The target is a putative pterin-4-alpha-carbinolamine dehydratase.

Target sequence: MTEKLSDTARKTMLEPLFATGWEMVEGRDALKKSFNFKHFNAAFGWMTRVAMFAEKWDHHPEWFNVYNRVDVVLTTHDVGGLSTLDAKLARKMDGLAGLTGNS

Starting nanobody, numbered sequentially along the chain: QVQLVESGGGLVQAGGSLRLSCAASGFTFEPILMGWYRQAPGKQRELVAAIFSDGNTIYADFVEGRFTISRGNAKNTVYLQMNSLSVEDTAVYYCATLLKYAKYIYRPYWGQGTQVTVSS

Folding the sequences together gives this model.
């Protein structure tokens, strides 16, 4: 069962993401981040790898790509805010981009 | 008004060490995190290390155990001990803090930066 993040989960799962460039969307319980890669192939390859996890977890990002940039928004519509799935996918996105030691 | 003042940057030979300091002021409650970020010419600003209010730390992969972030006694001062520096560490290093104003409102604040230059 997917639920909104509790106050405790926000401290342990959400707030660490702000160190690696995630931000709250103004006035919404949602995360945003822009990823910039060297070129299109790097950006698209990263998106393809993320998509495998998004499909596995049945949790998909709102995202936009132009050339080397991918703008991402994460939220869980069914609960009207952030869930553990959003935090989990955000960490995977960072890891696949090489930002926090995950690959 | 939140202010962050970095010090300790400079020129150092490869293999050398530097200690960066950051003094923060102008807030009435403890920040979520304080951290060090860097930006080399032509590159995006990237995380180096962060320390959270509970004492937990995170480091970027490229640190590879060479740098240590720590907090001063006053909790509004952070340090970055940088050892085994290489030319790739040359960048402007920024101190940053993150304050939570409301459930969905977080504001980052940045210092002016201190230059670290590693010569070969």
């Amino acid at each position: 069962m997917t639920e909104k993040l509790s106050d405790t989960a926000r401290k342990t799962m959400l707030e660490p993401l702000f160190a690696t460039g995630w931000e709250m969307v103004e006035g919404r319980d949602a995360l945003k981040k822009s990823f910039n890669f060297k070129h299109f192939n790097a950006a698209f390859g990263w998106m393809t790898r993320v998509a495998m996890f998004a499909e596995k977890w049945d949790h998909h990002p709102e995202w936009f790509n132009v050339y080397n940039r991918v703008d991402v928004v994460l939220t869980t519509h069914d609960v009207g805010g952030l869930s553990t799935l959003d935090a989990k996918l955000a960490r995977k996105m960072d890891g696949l981009a090489g930002l926090t030691g995950n690959s | 008004q939140v202010q962050l003042v970095e010090s300790g940057g400079g020129l150092v030979q490869a293999g050398g060490s530097l200690r960066l300091s950051c003094a923060a002021s102008g807030f009435t409650f403890e920040p979520i995190l304080m951290g060090w970020y860097r930006q080399a010419p032509g590159k995006q600003r990237e995380l180096v290390a962060a320390i959270f209010s509970d004492g937990n730390t995170i480091y970027a992969d490229f640190v590879e155990g060479r740098f240590t972030i720590s907090r001063g006694n006053a909790k509004n001062t952070v340090y970055l001990q940088m050892n085994s520096l290489s030319v790739e560490d040359t960048a402007v290093y920024y101190c940053a803090t993150l304050l939570k104003y409301a459930k969905y409102i977080y504001r980052p604040y940045w210092g002016q930066g201190t230059q670290v230059t590693v010569s070969s």

All structures and outcomes here are computed rather than measured, with each effect judged by comparing predicted interfaces.

The first candidate has arginine in place of Pro108, in the binder's CDR3, and predicted affinity increases. Proline has no steady contact with the target, whereas arginine hydrogen-bonds to the backbone of target Phe18 and Trp22. Binder Leu33 also gains packing against Phe18, although binder Arg107 loses its salt bridge to target Glu26. The longer reach at position 108 seems to outweigh that loss. This candidate becomes the template, the design on which further substitutions are made.

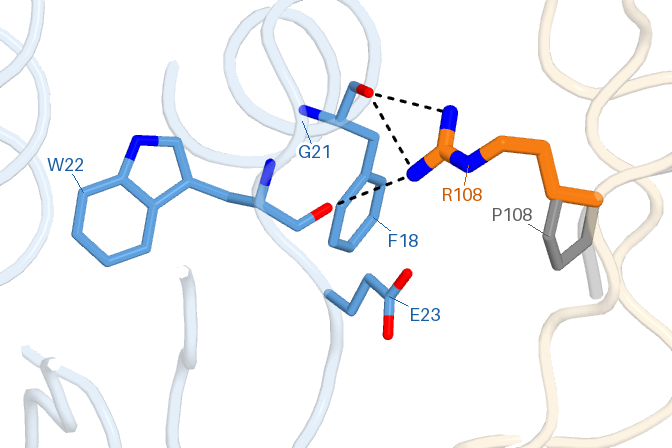
Arginine in place of Pro108, with the old side chain gray, the new one orange, and target Phe18, Gly21, Trp22 and Glu23 blue. Each close-up shows one of several predicted models, with close polar atoms joined by dashes; some don't hold up in repeat predictions, and the text doesn't count them.

With asparagine in place of Ile32, in CDR1, the candidate comes out behind in the prediction. Isoleucine rests against target Glu15, while asparagine finds no lasting partner. Contacts gained elsewhere, including a backbone hydrogen bond between binder Tyr104 and target Gly27, apparently do not compensate. Ile32 stays.

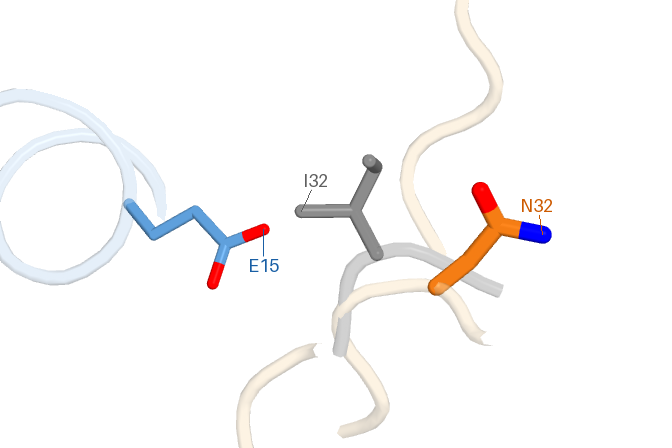
Asparagine in place of Ile32, beside target Glu15.

Tyrosine in place of Arg108 makes the nanobody far less likely to bind, by the model. It keeps the hydrogen bond to target Phe18 but loses the one to Trp22. Binder Leu33 no longer packs against Phe18, and binder Lys103 comes close to the like charge of target Lys4. The rigid ring may fit poorly enough to shift the loop, and the template keeps arginine.

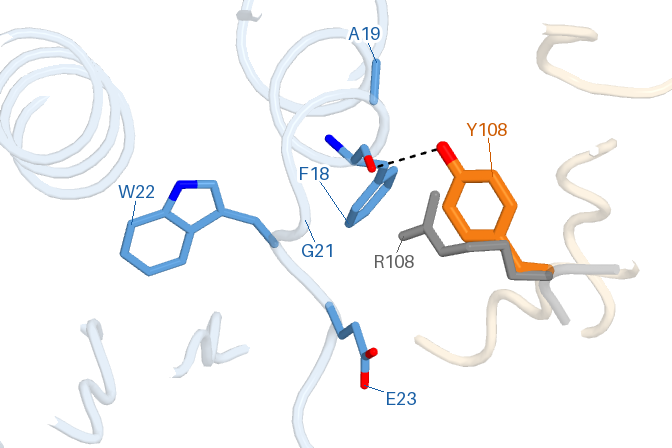
Tyrosine in place of Arg108, near target Phe18, Ala19, Trp22 and Glu23.

Methionine in place of Arg108 leaves predicted affinity about the same. It only grazes target Phe18, and both hydrogen bonds disappear, along with binder Leu33's packing on Phe18. Those contacts alone therefore cannot explain arginine's advantage over proline. A long, flexible side chain, which methionine also has, may matter more. The template is unchanged.

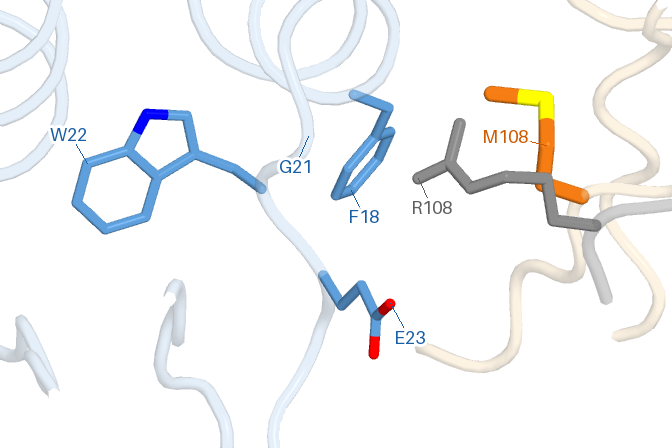
Methionine in place of Arg108, near target Phe18, Trp22 and Glu23.

In CDR2, asparagine in place of Asp54 comes out level with the template in the prediction. Aspartate's contact with target Lys11 is lost, as is the packing of binder Tyr37 against target Ala19. Neither these contacts nor the negative charge appears essential, but with no gain, Asp54 remains.

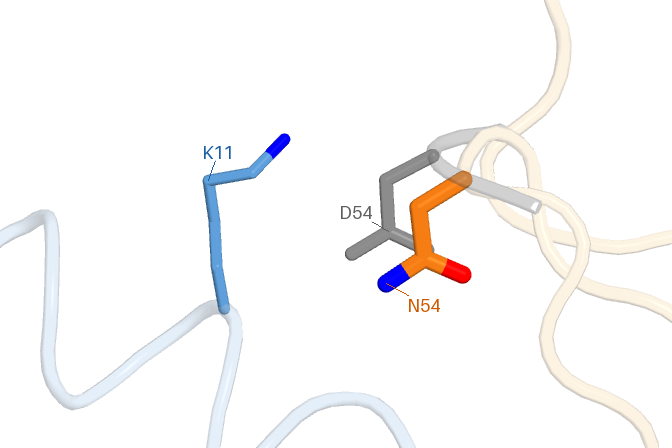
Asparagine in place of Asp54, beside target Lys11.

With arginine in place of Asn56, also in CDR2, the candidate is more likely to bind, by the model. Asparagine makes no consistent contact, but arginine hydrogen-bonds to the backbone of target Lys11 and forms a salt bridge with Glu15. Its length and positive charge plausibly suit this acidic spot on the target's helix. Arg56 joins Arg108 in the template.

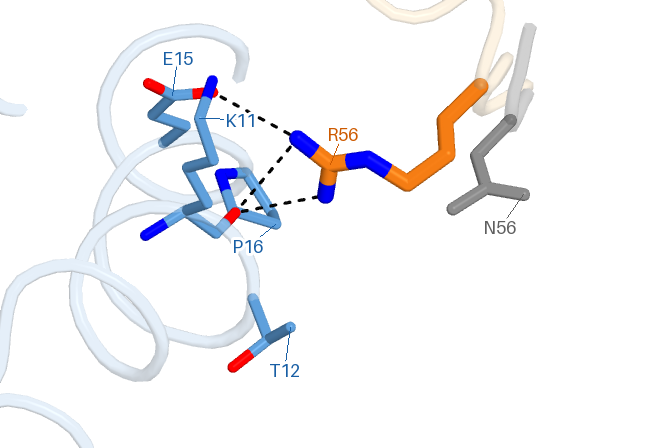
Arginine in place of Asn56, near target Lys11, Thr12, Glu15 and Pro16.

Arginine in place of Phe52, in the same loop, decreases predicted affinity. Phenylalanine lies against target Glu15 and Pro16. The new arginine gives up Pro16 and takes over the Lys11 hydrogen bond and Glu15 salt bridge, both of which binder Arg56 loses. The two arginines seem to compete for the same partners, so aromatic packing is sacrificed for little return. Phe52 is kept.

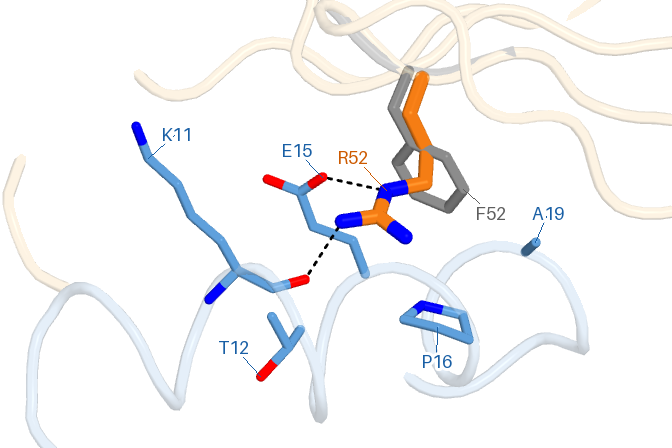
Arginine in place of Phe52, near target Lys11, Glu15 and Pro16.

Phenylalanine in place of Leu33, in CDR1, makes little difference to the prediction. Both hydrophobic side chains pack against target Phe18 and Ala19, which suggests that the ring can do leucine's job. A few other contacts lapse without evident cost, among them the hydrogen bond from binder Gln44 to the backbone of target Asn36. The template retains leucine.

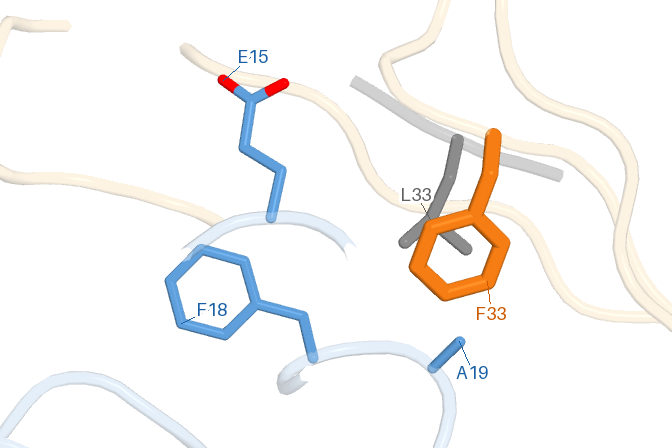
Phenylalanine in place of Leu33, near target Glu15, Phe18 and Ala19.

The candidate with isoleucine in place of Leu33 falls behind in the prediction. Isoleucine only brushes target Glu15, Phe18 and Ala19. Binder Leu47 and Ile58 also lose their packing on Ala19, and binder Arg56 loses its salt bridge. Unlike leucine and phenylalanine, isoleucine branches next to the backbone, a shape that may keep it from filling this site. Leu33 stays.

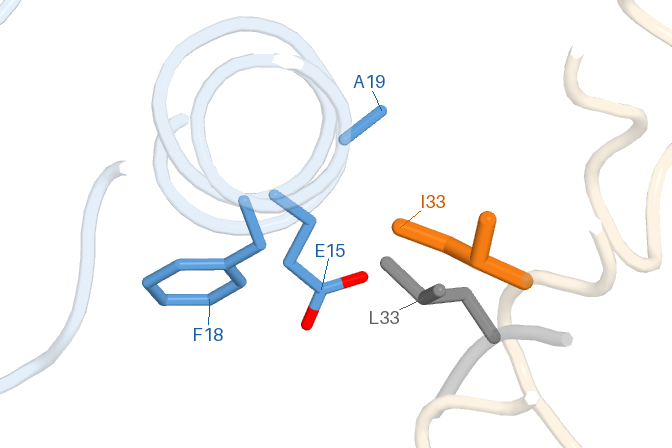
Isoleucine in place of Leu33, near target Glu15, Phe18 and Ala19.

Glutamine in place of Ile58, in CDR2, comes out ahead in the prediction. Where isoleucine packs against target Ala19, glutamine lies against Pro16 and hydrogen-bonds to its backbone. The amide probably helps by adding a polar anchor while the side chain still supplies packing. The template now carries Arg56, Gln58 and Arg108.

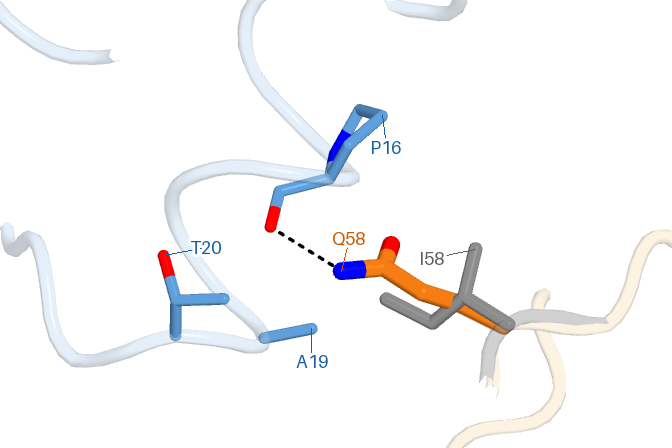
Glutamine in place of Ile58, near target Pro16, Ala19 and Thr20.

With threonine in place of Ser53, in CDR2, predicted affinity holds steady. Serine has only a glancing contact with target Lys11, and threonine has no stable one, so little seems to be at stake. Serine is retained.

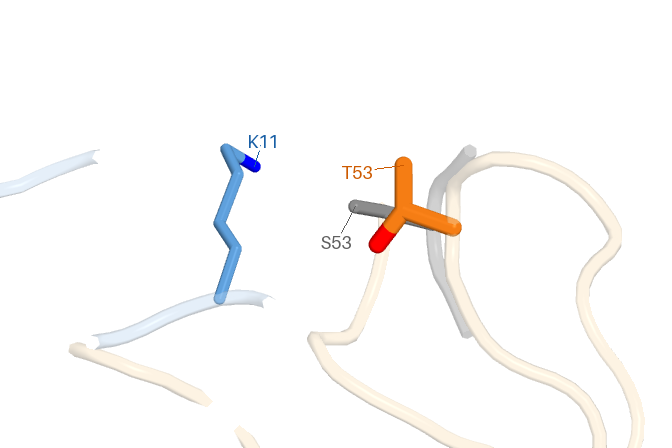
Threonine in place of Ser53, beside target Lys11.

Phenylalanine in place of Tyr106, in CDR3, gives a candidate about as likely to bind as the template, by the model. Either ring sits against target Phe18 and Met24, implying that this hydrophobic patch has little use for the hydroxyl. The substitution is not carried forward.

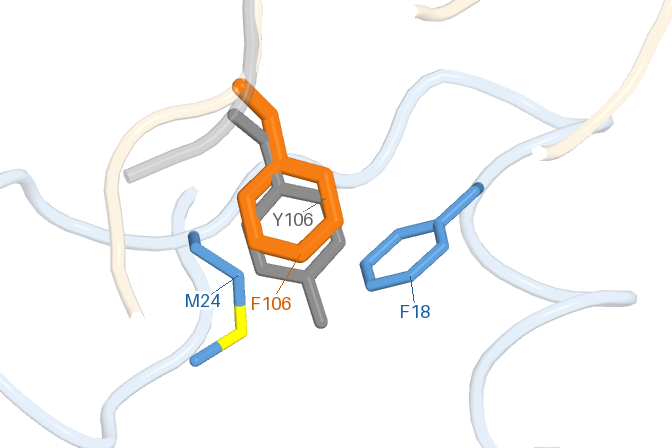
Phenylalanine in place of Tyr106, near target Phe18 and Met24.

Next door, valine in place of Ile105 leaves the prediction essentially unchanged. Neither residue makes steady contact with the target, which is probably why shortening the side chain has no clear effect. Ile105 remains.

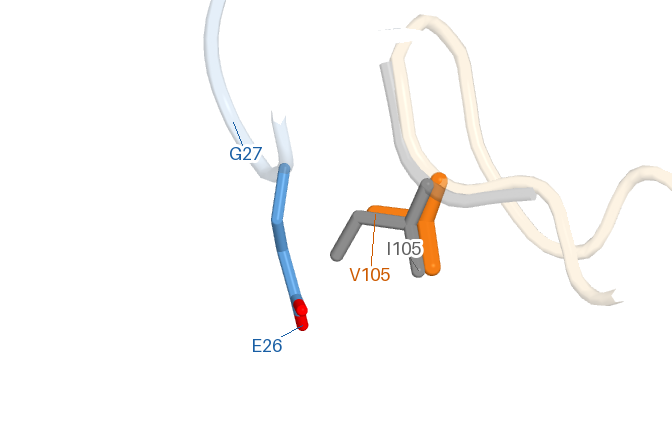
Valine in place of Ile105, shown with target Glu26 and Gly27.

When glycine stands in place of Arg108, predicted affinity decreases. In the current template, arginine forms a salt bridge with target Glu23 as well as its hydrogen bonds to Phe18 and Trp22, and glycine keeps none of these. Like proline, it presumably lacks the reach that arginine and methionine share. Arg108 is kept.

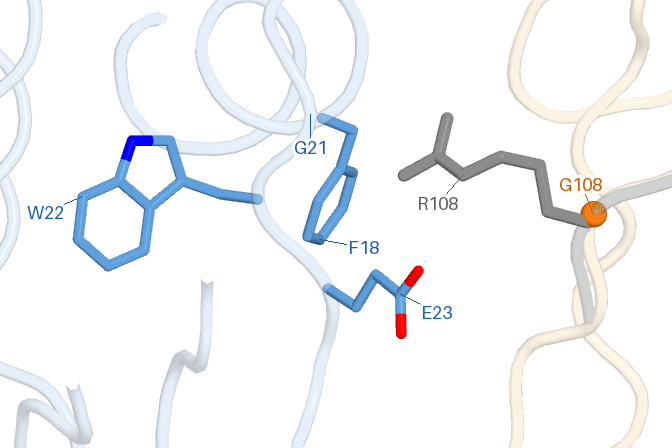
Glycine in place of Arg108, near target Phe18, Trp22 and Glu23.

Tyrosine in place of Arg56 comes out far behind in the prediction. The hydrogen bond to target Lys11 and the salt bridge with Glu15 give way to a faint touch on Pro16, and binder Gln58 loses its hydrogen bond too. A neutral ring apparently cannot replace arginine's polar links and may unsettle its neighbor. The template keeps Arg56.

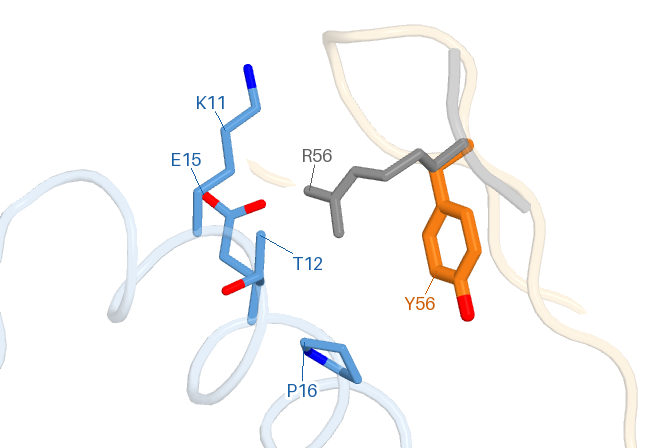
Tyrosine in place of Arg56, near target Lys11, Glu15 and Pro16.

With tryptophan in place of Gln58, predicted affinity decreases sharply. The hydrogen bond and packing at target Pro16 vanish, and the indole lies instead against target Thr20, Thr100, Gly101 and Asn102. Binder Tyr59 and Asp61 gain backbone hydrogen bonds to the target's C-terminal end, but binder Arg56 loses its salt bridge. The bulky ring may draw CDR2 away from more valuable contacts on the helix. Gln58 stays.

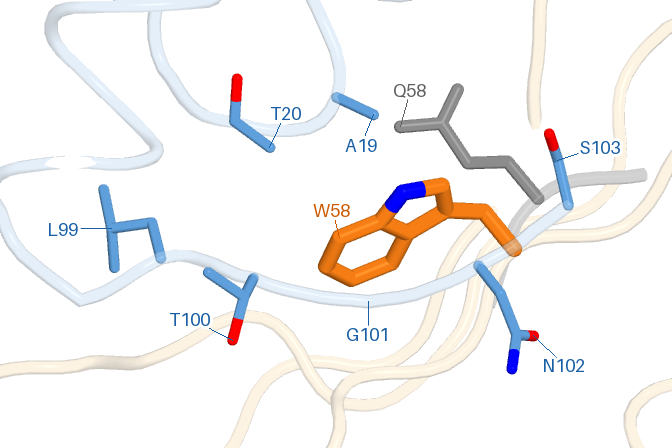
Tryptophan in place of Gln58, near target Thr20, Thr100, Gly101 and Asn102.

Valine in place of Ile32 is on a par with the template in the prediction. It preserves the packing against target Glu15 that asparagine loses, suggesting that a smaller side chain suffices if it is nonpolar. The template is left as it is.

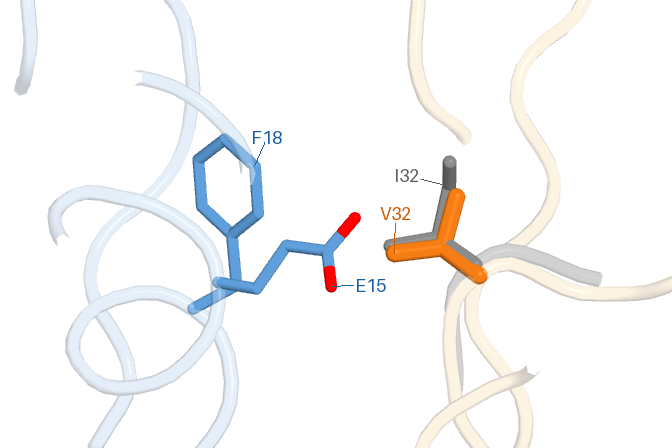
Valine in place of Ile32, near target Glu15 and Phe18.

Isoleucine in place of Phe52 makes binding less likely, by the model. Phenylalanine in this template packs against target Glu15, while isoleucine contacts both Glu15 and Pro16. Binder Ser53 and Arg56 gain hydrogen bonds to target Lys11 and Thr12, respectively, yet Arg56 loses its salt bridge. Both substitutions at position 52 break that bridge, so the phenyl ring may help to position it. Phe52 remains.

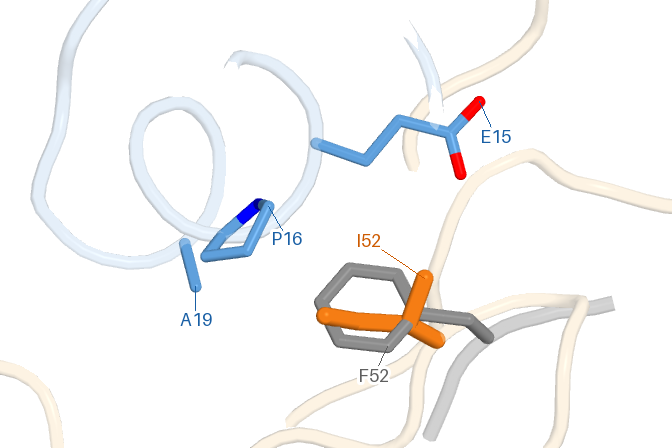
Isoleucine in place of Phe52, near target Glu15, Pro16 and Ala19.

The candidate with arginine in place of Ala50, in CDR2, lands far behind in the prediction. Alanine makes only light contact with target Ala19. The model cannot place the substituted nanobody on the target with confidence, so there are no new contacts to explain the result. One possibility is that a long, charged side chain has no room here. Ala50 is kept.

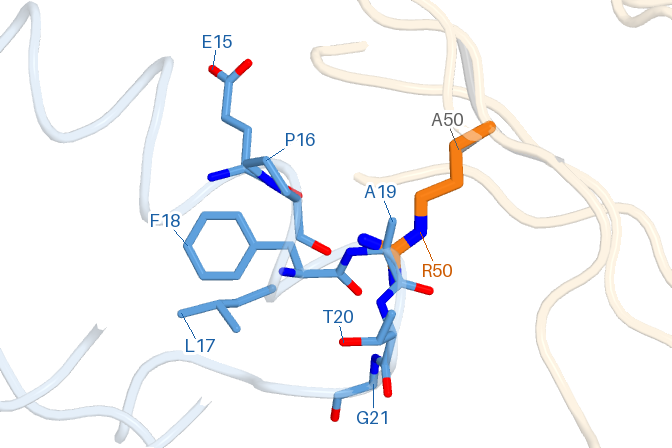
Arginine in place of Ala50, laid onto the template's pose, with target residues Glu15 through Gly21.

The best design overall carries arginine in place of Asn56, glutamine in place of Ile58 and arginine in place of Pro108. It comes out far ahead of the starting nanobody in the prediction, and its interface is modelled with confidence.

Final sequence: QVQLVESGGGLVQAGGSLRLSCAASGFTFEPILMGWYRQAPGKQRELVAAIFSDGRTQYADFVEGRFTISRGNAKNTVYLQMNSLSVEDTAVYYCATLLKYAKYIYRRYWGQGTQVTVSS

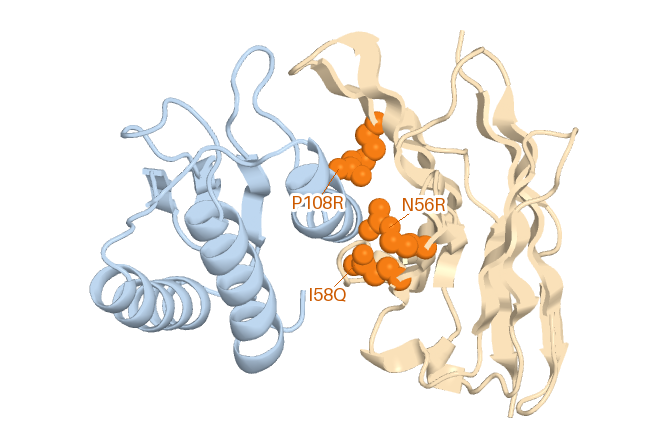
The final complex, with the target pale blue, the binder pale orange and the side chains that differ from the start as orange spheres.

Against this target, the predictions favor a binder that packs around target Phe18 and Ala19 and hydrogen-bonds to the nearby backbone. On the binder, they favor arginine at 56 to reach target Lys11 and Glu15, glutamine at 58 to bond with target Pro16, and a long, flexible side chain at 108, where methionine does about as well as arginine. For packing, they favor isoleucine or valine at 32, leucine or phenylalanine at 33, phenylalanine at 52, and tyrosine or phenylalanine at 106. Binder Tyr37, Gln44, Leu47, Leu98 and Tyr104 also line the modelled interface, but their alternatives are untested.

Conservative substitutions at binder positions 53, 54 and 105 make little predicted difference. The choices to avoid, by the model, are above all arginine at 50, tyrosine at 56 or 108, and tryptophan at 58. Asparagine at 32, isoleucine at 33, arginine or isoleucine at 52, and glycine or proline at 108 are also disfavored. Every candidate that loses the salt bridge between binder Arg56 and target Glu15 comes out behind in the prediction, even when it gains other contacts.